# Antibody Fv designs against a bacterial pyridoxamine 5'-phosphate oxidase N-terminal domain-containing protein

The target was a bacterial protein containing a pyridoxamine 5'-phosphate oxidase N-terminal domain.

Target sequence: MSDLKRRIFDVAKELQLINVATITADGKPWVRYVMAKADSDLVFRFCTSLGSRKVDHIKKTPYVHISMGVANFETAKNWLQVQASAEVSMDRKERHSFWFDELKNYFSGPDDPDYCIVIARPSRIEFGTMGSMVPEVWEAGR

Starting Fv: VH: EVQLVESGGGLVQPKGSLKLSCAASGFIFMFHHMNWVRQAPGKGLEWVARIKNMFDDYVTYYADSVKDRFTISRDDSQSMLYLQMNNLKTEDTAMYYCVRGMSKYWGQGTSVTVSS VL: DIQMTQSPASLSASVGETVTITCRASGNIENNVAWFQQKQGKSPQLLVYNADYLLDGVPSRFSGSGSGTQYSLKINSLQPEDFGSYYCQHPTASSTTFGGGTKLEIK

This is the structural model for those sequences.
């Protein structure tokens, strides 16, 4: 794992609240909070309801942008801007692997037919550092 | 356990109005999209209307057969779903079901009869 | 809008037989189809979602299959409690479409 890839993973590996942008049917951005994390291959996952409009956006136009790593500027050190393709998955392994107990407030369990996982595969990630004007760039396939 | 209990059905004359209610319990209502589905006597299932959850800004959708006559609404503080039915027609005669999300959970239905 | 054409409209079978009910979508629905059972005088009950995922508690004699525009519900070794009506369903964010239904009657 390259040093940049490892540092990106260190920011994204723990489940956390992030912003994800989707593209509406008329080509406009739409952003919301989701709970997400990445694996060591930098694949990002978040859960949502199959009936939500973000799912419809992704099924029609399968690109997302993710912003994560900062709660406020006073504590900010590193952050990510993630350009990715996305897919909506009903796969049982994906749903069971992502499941955490707080989700029982929203779904009856990991097999709830409303529960789905969005898998976002980055093409480009910008790694920002406080005090630097230029991000470090990770690109898939390099 | 999830429960959905419809009420407000009855006999009504054509061009009349009726308001159906659905009391929800056993889940956090504001997180769920909600639907009305109807079934005319001896006929199949017909989706009527949907209201999205708080995170989708409560956007509503209607079947063409009821558009501009029916209004779906919700009260998240009371866990209630509503269907206001105006300008009723005899073809609106049906059992009306309250349905959560992608349709795992259904109420028992409330019967509406539109006849003179 | 996607239309769902369900067949047959009615079906007679004996206990122990195997039956298949089909739904054809007017366009590719990418496995976004559910199957419901409705017994006389009762609310519909979900059996299968996402084309072939059997809901917990549904007997294993039920199975879903298909892809693209063609989907099926199969019931192996029919039991007395399996007689009733069956519906396929395709939901989207903005609407839901049901098939016309299949009435499964005891022969």
């Amino acid at each position: 794992m390259s040093d940049l890839k490892r540092r990106i993973f260190d920011v994204a590996k723990e489940l956390q609240l992030i912003n994800v942008a989707t593209i509406t049917a008329d080509g406009k951005p739409w952003v919301r909070y989701v709970m997400a994390k990445a694996d060591s291959d930098l694949v990002f996952r978040f859960c949502t309801s199959l009936g939500s409009r973000k799912v419809d956006h992704i099924k029609k136009t399968p690109y997302v942008h993710i912003s994560m790593g900062v709660a406020n500027f006073e504590t900010a050190k590193n952050w990510l801007q993630v350009q990715a393709s996305a897919e909506v998955s009903m796969d049982r392994k994906e749903r069971h692997s992502f499941w955490f107990d707080e989700l029982k407030n929203y779904f009856s369990g990991p097999d709830d037919p409303d529960y789905c996982i969005v898998i976002a595969r980055p093409s480009r990630i910008e790694f920002g550092t406080m005090g630097s004007m230029v991000p470090e760039v990770w690109e898939a396939g390099r | 356990e999830v429960q959905l209990v419809e009420s407000g059905g009855g006999l009504v004359q054509p061009k009349g109005s009726l308001k159906l209610s659905c009391a929800a319990s056993g889940f956090i209502f504001m997180f769920h999209h909600m639907n009305w589905v109807r079934q005319a006597p001896g006929k199949g299932l017909e989706w009527v209307a949907r209201i999205k959850n708080m995170f989708d800004d409560y956007v509503t959708y209607y079947a063409d057969s009821v558009k501009d006559r029916f209004t779906i609404s919700r009260d998240d503080s009371q866990s209630m779903l509503y269907l206001q039915m105006n300008n009723l027609k005899t073809e609106d005669t049906a059992m009306y079901y309250c349905v959560r999300g992608m349709s795992k959970y259904w109420g028992q239905g409330t019967s509406v009869t539109v006849s003179s | 809008d996607i239309q769902m054409t369900q067949s047959p409209a009615s079906l007679s079978a004996s206990v122990g037989e195997t039956v298949t009910i089909t739904c054809r979508a007017s366009g590719n629905i990418e496995n976004n189809v559910a199957w419901f059972q409705q017994k006389q005088g009762k609310s519909p009950q979900l059996l299968v979602y996402n084309a072939d995922y059997l809901l917990d508690g549904v007997p294993s004699r039920f199975s879903g299959s298909g892809s693209g525009t063609q989907y099926s519900l199969k019931i192996n070794s029919l039991q007395p409690e399996d007689f009733g009506s069956y519906y396929c369903q395709h939901p989207t964010a903005s609407s839901t479409t049901f098939g016309g239904g299949t009435k499964l009657e005891i022969k």

The site spanned helices and loops, including target Gly51 to Asp56, Met90 to Arg95, Asn105, Tyr106 and the acidic stretch from Asp111 to Asp114. HC and LC mark the binder's heavy and light chains, each numbered sequentially. All structures and binding effects were computed and would need confirming by experiment.

1. With arginine in place of HC Lys52, tyrosine in place of HC Arg100, threonine in place of LC Tyr49 and tryptophan in place of LC Tyr53, predicted affinity was far lower. No reliable pose emerged. The old residues had supplied a salt bridge to target Asp112, several hydrogen bonds and aromatic packing around target Met90, so much was disturbed at once. The starting Fv remained the working design.

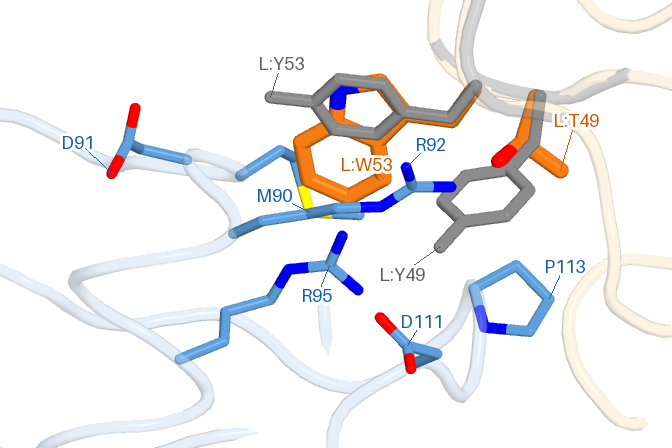
LC Tyr53 to tryptophan and Tyr49 to threonine, laid onto the earlier pose near target Met90, Arg92 and Pro113, with old side chains gray, new ones orange and target residues blue. Each close-up shows one of several predicted models, with close polar atoms joined by dashes; only those that persist from model to model count as bonds in the text.

2. Valine in place of LC Ala93: probably a wash in the model. Both residues rested against target Asp56, and the extra methyl groups found no new partner. The swap was dropped.

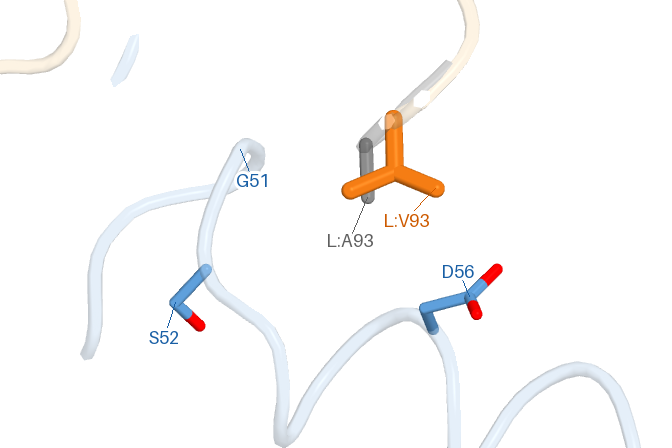
LC Ala93 to valine, with target Gly51, Ser52 and Asp56.

3. The mutant with tyrosine in place of HC Phe31 and asparagine in place of HC Gly101 looked like an improvement in predicted binding. In CDR-H1, tyrosine kept the contact with target Tyr106 and added Asn105. In CDR-H3, asparagine packed against target Asp114, which glycine had only grazed, though HC Met102 lost its backbone hydrogen bond there. Either swap could have helped, and both entered the working design.

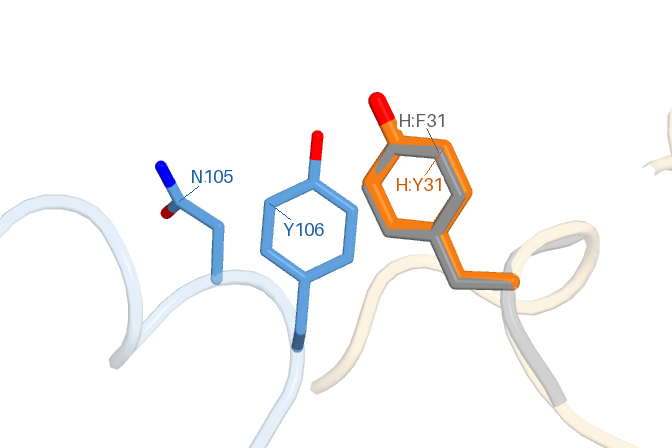
HC Phe31 to tyrosine, with target Asn105 and Tyr106.

4. With valine in place of both HC Phe55 and LC Leu55, the modelled interface was likely worse than the working design's. HC Val55 kept the backbone hydrogen bond to target Arg53 but lost the ring's packing against Tyr106. LC Val55 gave up a faint contact with target Pro113. Both side chains may have been too short, and neither was kept.

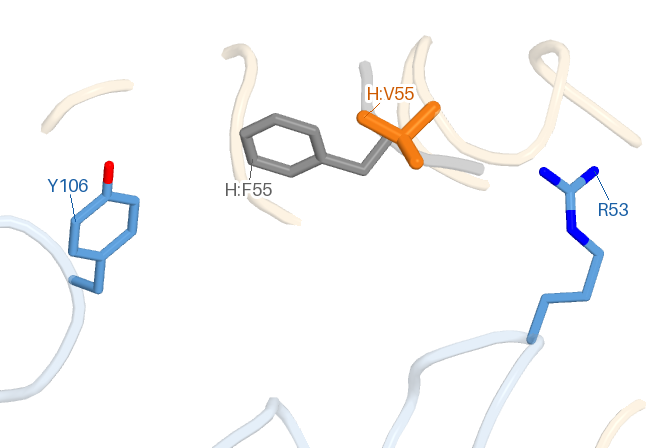
HC Phe55 to valine, with target Arg53 and Tyr106.

5. The mutant with isoleucine in place of HC Asn101 was predicted to be less able to bind. Asparagine had lain against target Asp114, whereas isoleucine made no lasting contact. An amide probably suited that carboxylate better than a branched hydrocarbon, so asparagine stayed.

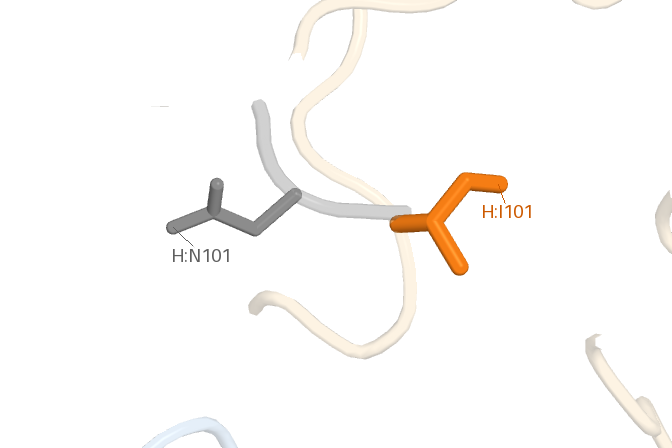
HC Asn101 to isoleucine, with the old binder laid onto the new pose and no target residue close enough to draw.

6. According to the prediction, lysine in place of HC Tyr31, arginine in place of HC His33, phenylalanine in place of LC Tyr49 and tyrosine in place of LC Leu55 made the binder far worse at holding the target. The rejected mutant could not be placed with confidence, leaving the cause open. It lacked the ring beside target Tyr106 and the LC Tyr49 hydroxyl, the likely source of hydrogen bonds to target Arg95 and Asp111.

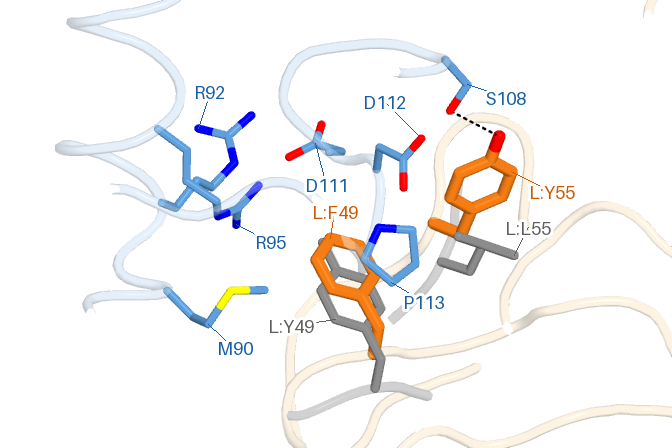
LC Tyr49 to phenylalanine and Leu55 to tyrosine, with target Met90, Arg95, Asp111 and Pro113.

7. With threonine in place of LC Asp56, predicted affinity was about the same. The swap removed a negative charge near target Asp111, which threonine only brushed. That repulsion apparently cost little, and the working design stood.

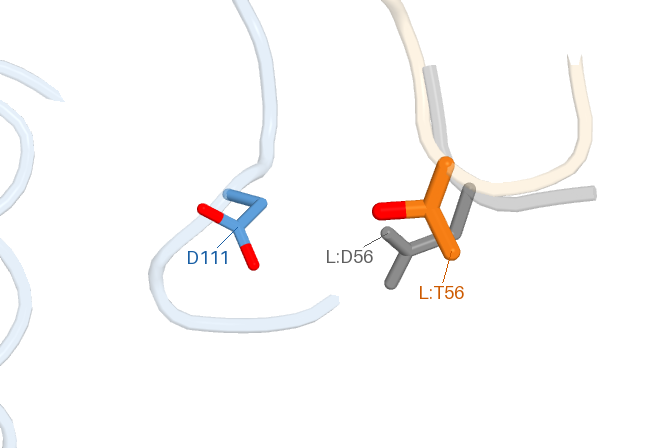
LC Asp56 to threonine, with target Asp111.

8. Arginine in place of HC Tyr31, asparagine in place of HC Asp57, valine in place of HC Asn101 and phenylalanine in place of HC Tyr105: probably a large impairment in the model. The pose was too uncertain to read. The swaps removed residues that had packed against target Tyr106 and Asp114 and formed a salt bridge with Arg53. None was kept.

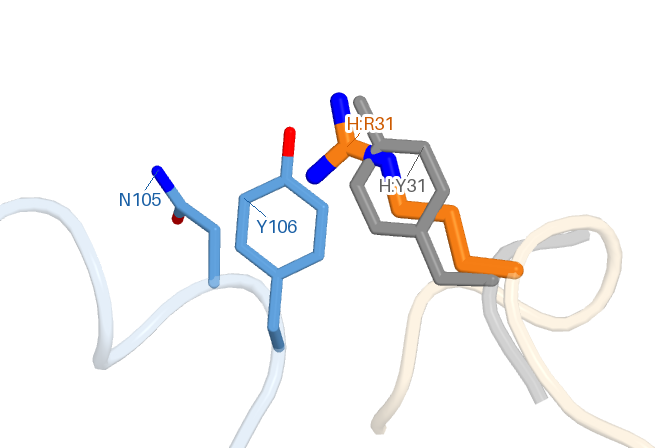
HC Tyr31 to arginine, with target Asn105 and Tyr106.

9. The mutant with valine in place of HC Phe55, glutamate in place of HC Asp57, arginine in place of LC Asn32 and serine in place of LC Asp56 looked like a long step backward in predicted binding. It had no dependable pose and was discarded. Arginine near target Lys59 may have been repelled, and the longer glutamate may have fitted target Arg53 poorly, but neither effect was isolated.

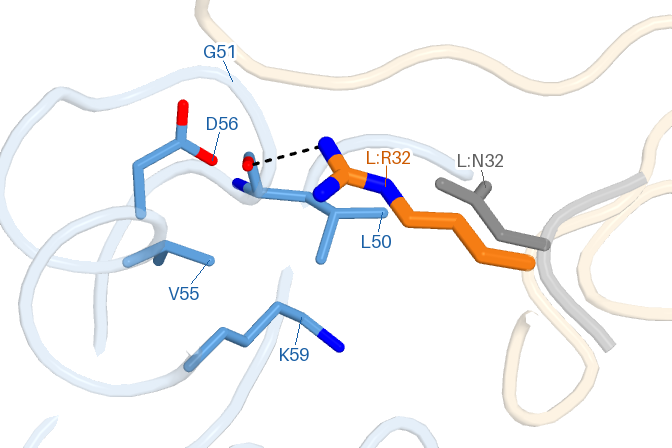
LC Asn32 to arginine, with target Leu50, Asp56 and Lys59.

10. With leucine in place of HC Tyr31 and histidine in place of HC Asn101, the modelled interface was likely far worse than the working design's. Leucine met target Tyr106 but not Asn105, and histidine left Asp114 to graze Gly51. New packing by HC Met102 against target Leu50 and Asp114 evidently did not compensate. Both swaps were dropped.

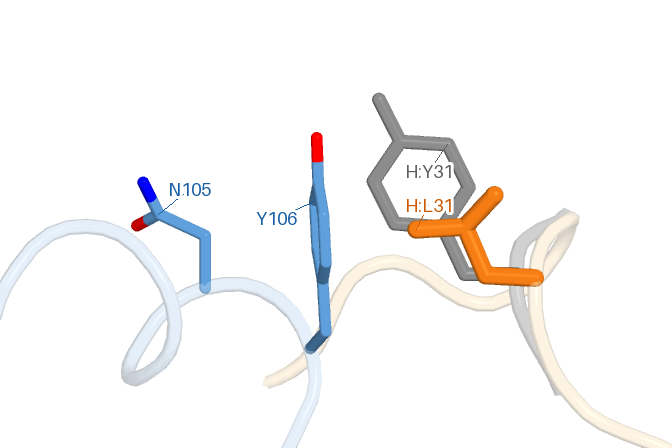
HC Tyr31 to leucine, with target Asn105 and Tyr106.

11. The mutant with alanine in place of HC Ile28, aspartate in place of LC Asn32, phenylalanine in place of LC Tyr53 and leucine in place of LC Ala93 was predicted to be less able to bind. Aspartate gained a salt bridge to target Lys59, and leucine packed against target Asp56. However, alanine hardly reached target Asn105, and phenylalanine, lacking a hydroxyl, lost the hydrogen bonds to the backbone of target Met90 and Arg92. The losses may have outweighed the gains, and the set was rejected.

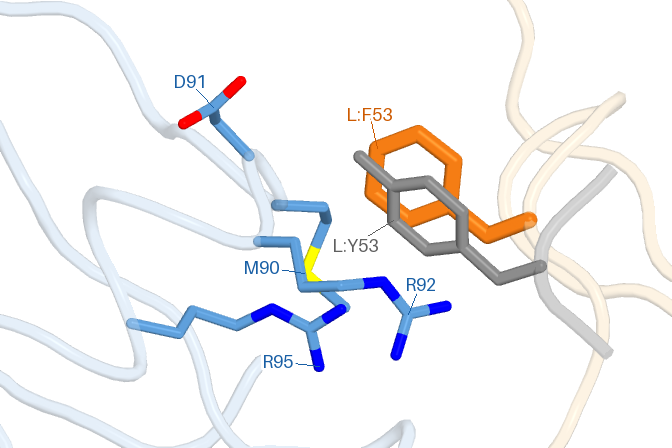
LC Tyr53 to phenylalanine, with target Met90, Asp91, Arg92 and Arg95.

12. According to the prediction, histidine in place of HC Lys52 made the binder far better at holding the target. The contacts did not explain this. Lysine's hydrogen bond to the target Gly51 backbone gave way to a faint touch, and three contacts elsewhere vanished, while LC Ala93 gained packing against target Arg53. Removing a positive charge near that arginine may have helped. This mutant became the working design.

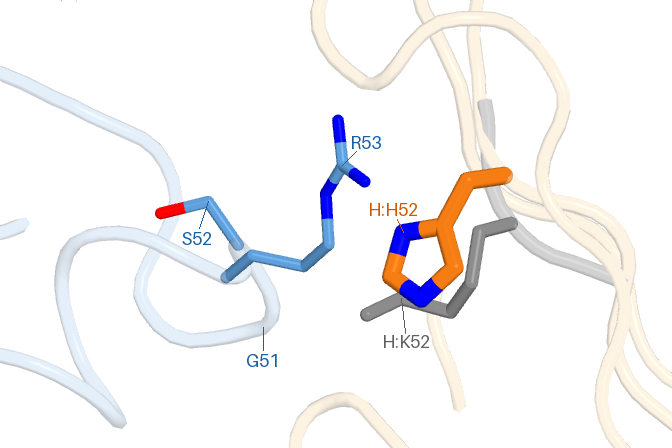
HC Lys52 to histidine, with target Gly51, Ser52 and Arg53.

13. With serine in place of HC Tyr31, predicted affinity was lower. Serine still met target Tyr106 but lost Asn105, suggesting that a hydroxyl could not stand in for the ring's reach. HC His33 regained packing against target Gly51, yet tyrosine stayed.

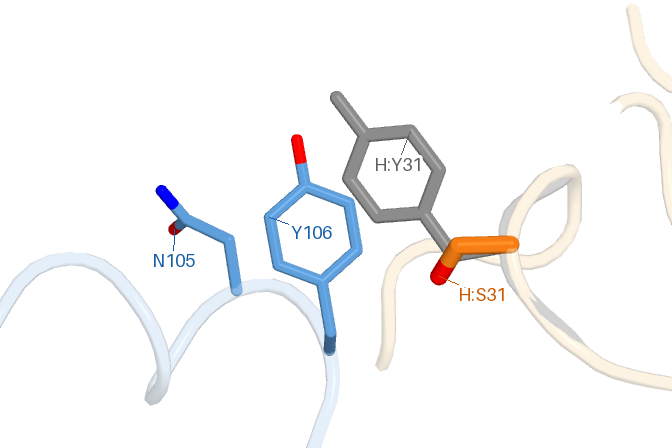
HC Tyr31 to serine, with target Asn105 and Tyr106.

14. Aspartate in place of each of HC His33, HC Asn53 and LC Asn32, with threonine in place of HC Lys104: a probable improvement in the model. LC Asp32 again paired with target Lys59, threonine packed against target Pro113 where lysine had made no stable contact, and HC Asn101 gained a hydrogen bond to target Asp114. HC Asp33 only skimmed target Gly51, and HC Asp53 had no steady partner. The added negative charge may have suited the site's basic side. All four swaps entered the working design, their separate shares unknown.

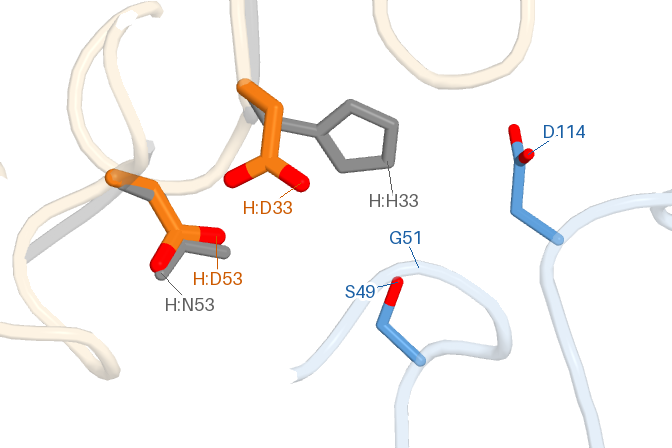
HC His33 and Asn53 to aspartate, with target Ser49, Gly51 and Asp114.

15. The mutant with valine in place of HC Phe55 and tyrosine in place of HC Asn101 looked like a step backward in predicted binding. Valine again lost target Tyr106. Tyrosine packed against target Gly51 and Asp114 but lacked asparagine's hydrogen bond, and HC Asp56 lost its packing against target Ser52. Neither swap was kept.

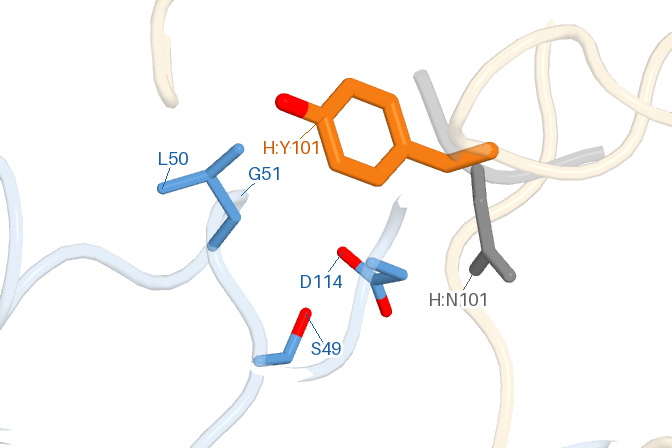
HC Asn101 to tyrosine, with target Leu50, Gly51 and Asp114.

16. With phenylalanine in place of HC Tyr31 and serine in place of HC Phe55, the modelled interface was likely worse than the working design's. Phenylalanine preserved contact with target Asn105 and Tyr106, while serine lost Tyr106 and found no other partner. That pointed to HC position 55, without proving it. The mutant was set aside.

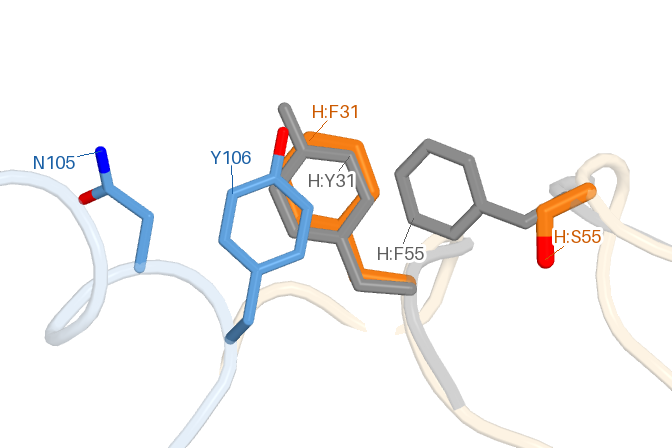
HC Tyr31 to phenylalanine and Phe55 to serine, with target Asn105 and Tyr106.

Mutant 14 was the best overall, with a confidently modelled interface and far better predicted binding than the start. It carried HC Tyr31, Asp33, His52, Asp53, Asn101 and Thr104, plus LC Asp32.

Final Fv: VH: EVQLVESGGGLVQPKGSLKLSCAASGFIFMYHDMNWVRQAPGKGLEWVARIHDMFDDYVTYYADSVKDRFTISRDDSQSMLYLQMNNLKTEDTAMYYCVRNMSTYWGQGTSVTVSS VL: DIQMTQSPASLSASVGETVTITCRASGNIENDVAWFQQKQGKSPQLLVYNADYLLDGVPSRFSGSGSGTQYSLKINSLQPEDFGSYYCQHPTASSTTFGGGTKLEIK

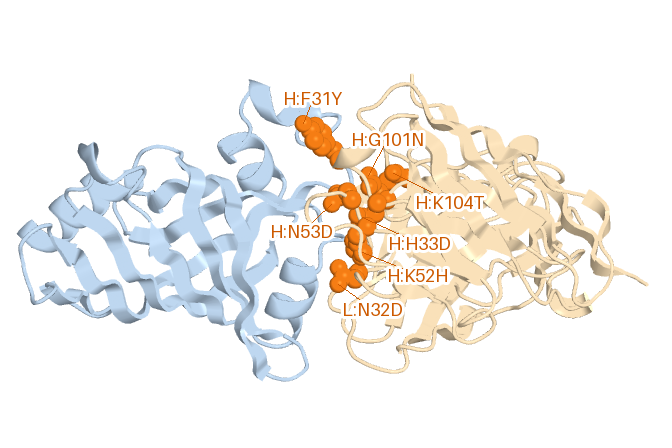
The final complex, with the target pale blue, the binder pale orange and side chains that differ from the start as orange spheres.

The predictions favored aromatic rings at HC 31 and 55 against target Tyr106, with HC Ile28 and Tyr31 covering Asn105. LC Tyr49 and Tyr53 covered target Met90 and hydrogen-bonded to the target backbone, while LC Leu46, LC Tyr49 and HC Thr104 met target Pro113. Acids faced the basic residues: HC Asp56 and Asp57 at target Arg53, and LC Asp32 at target Lys59. Asparagine at HC 101 suited target Asp114, and histidine in place of HC Lys52 gave the clearest single gain.

The predictions argued against serine at HC 31 and isoleucine at HC 101. Shrinking HC Phe55, replacing either of those LC tyrosines or adding positive charge near target Arg53 or Lys59 also looked best avoided, though these changes were only tried alongside other swaps.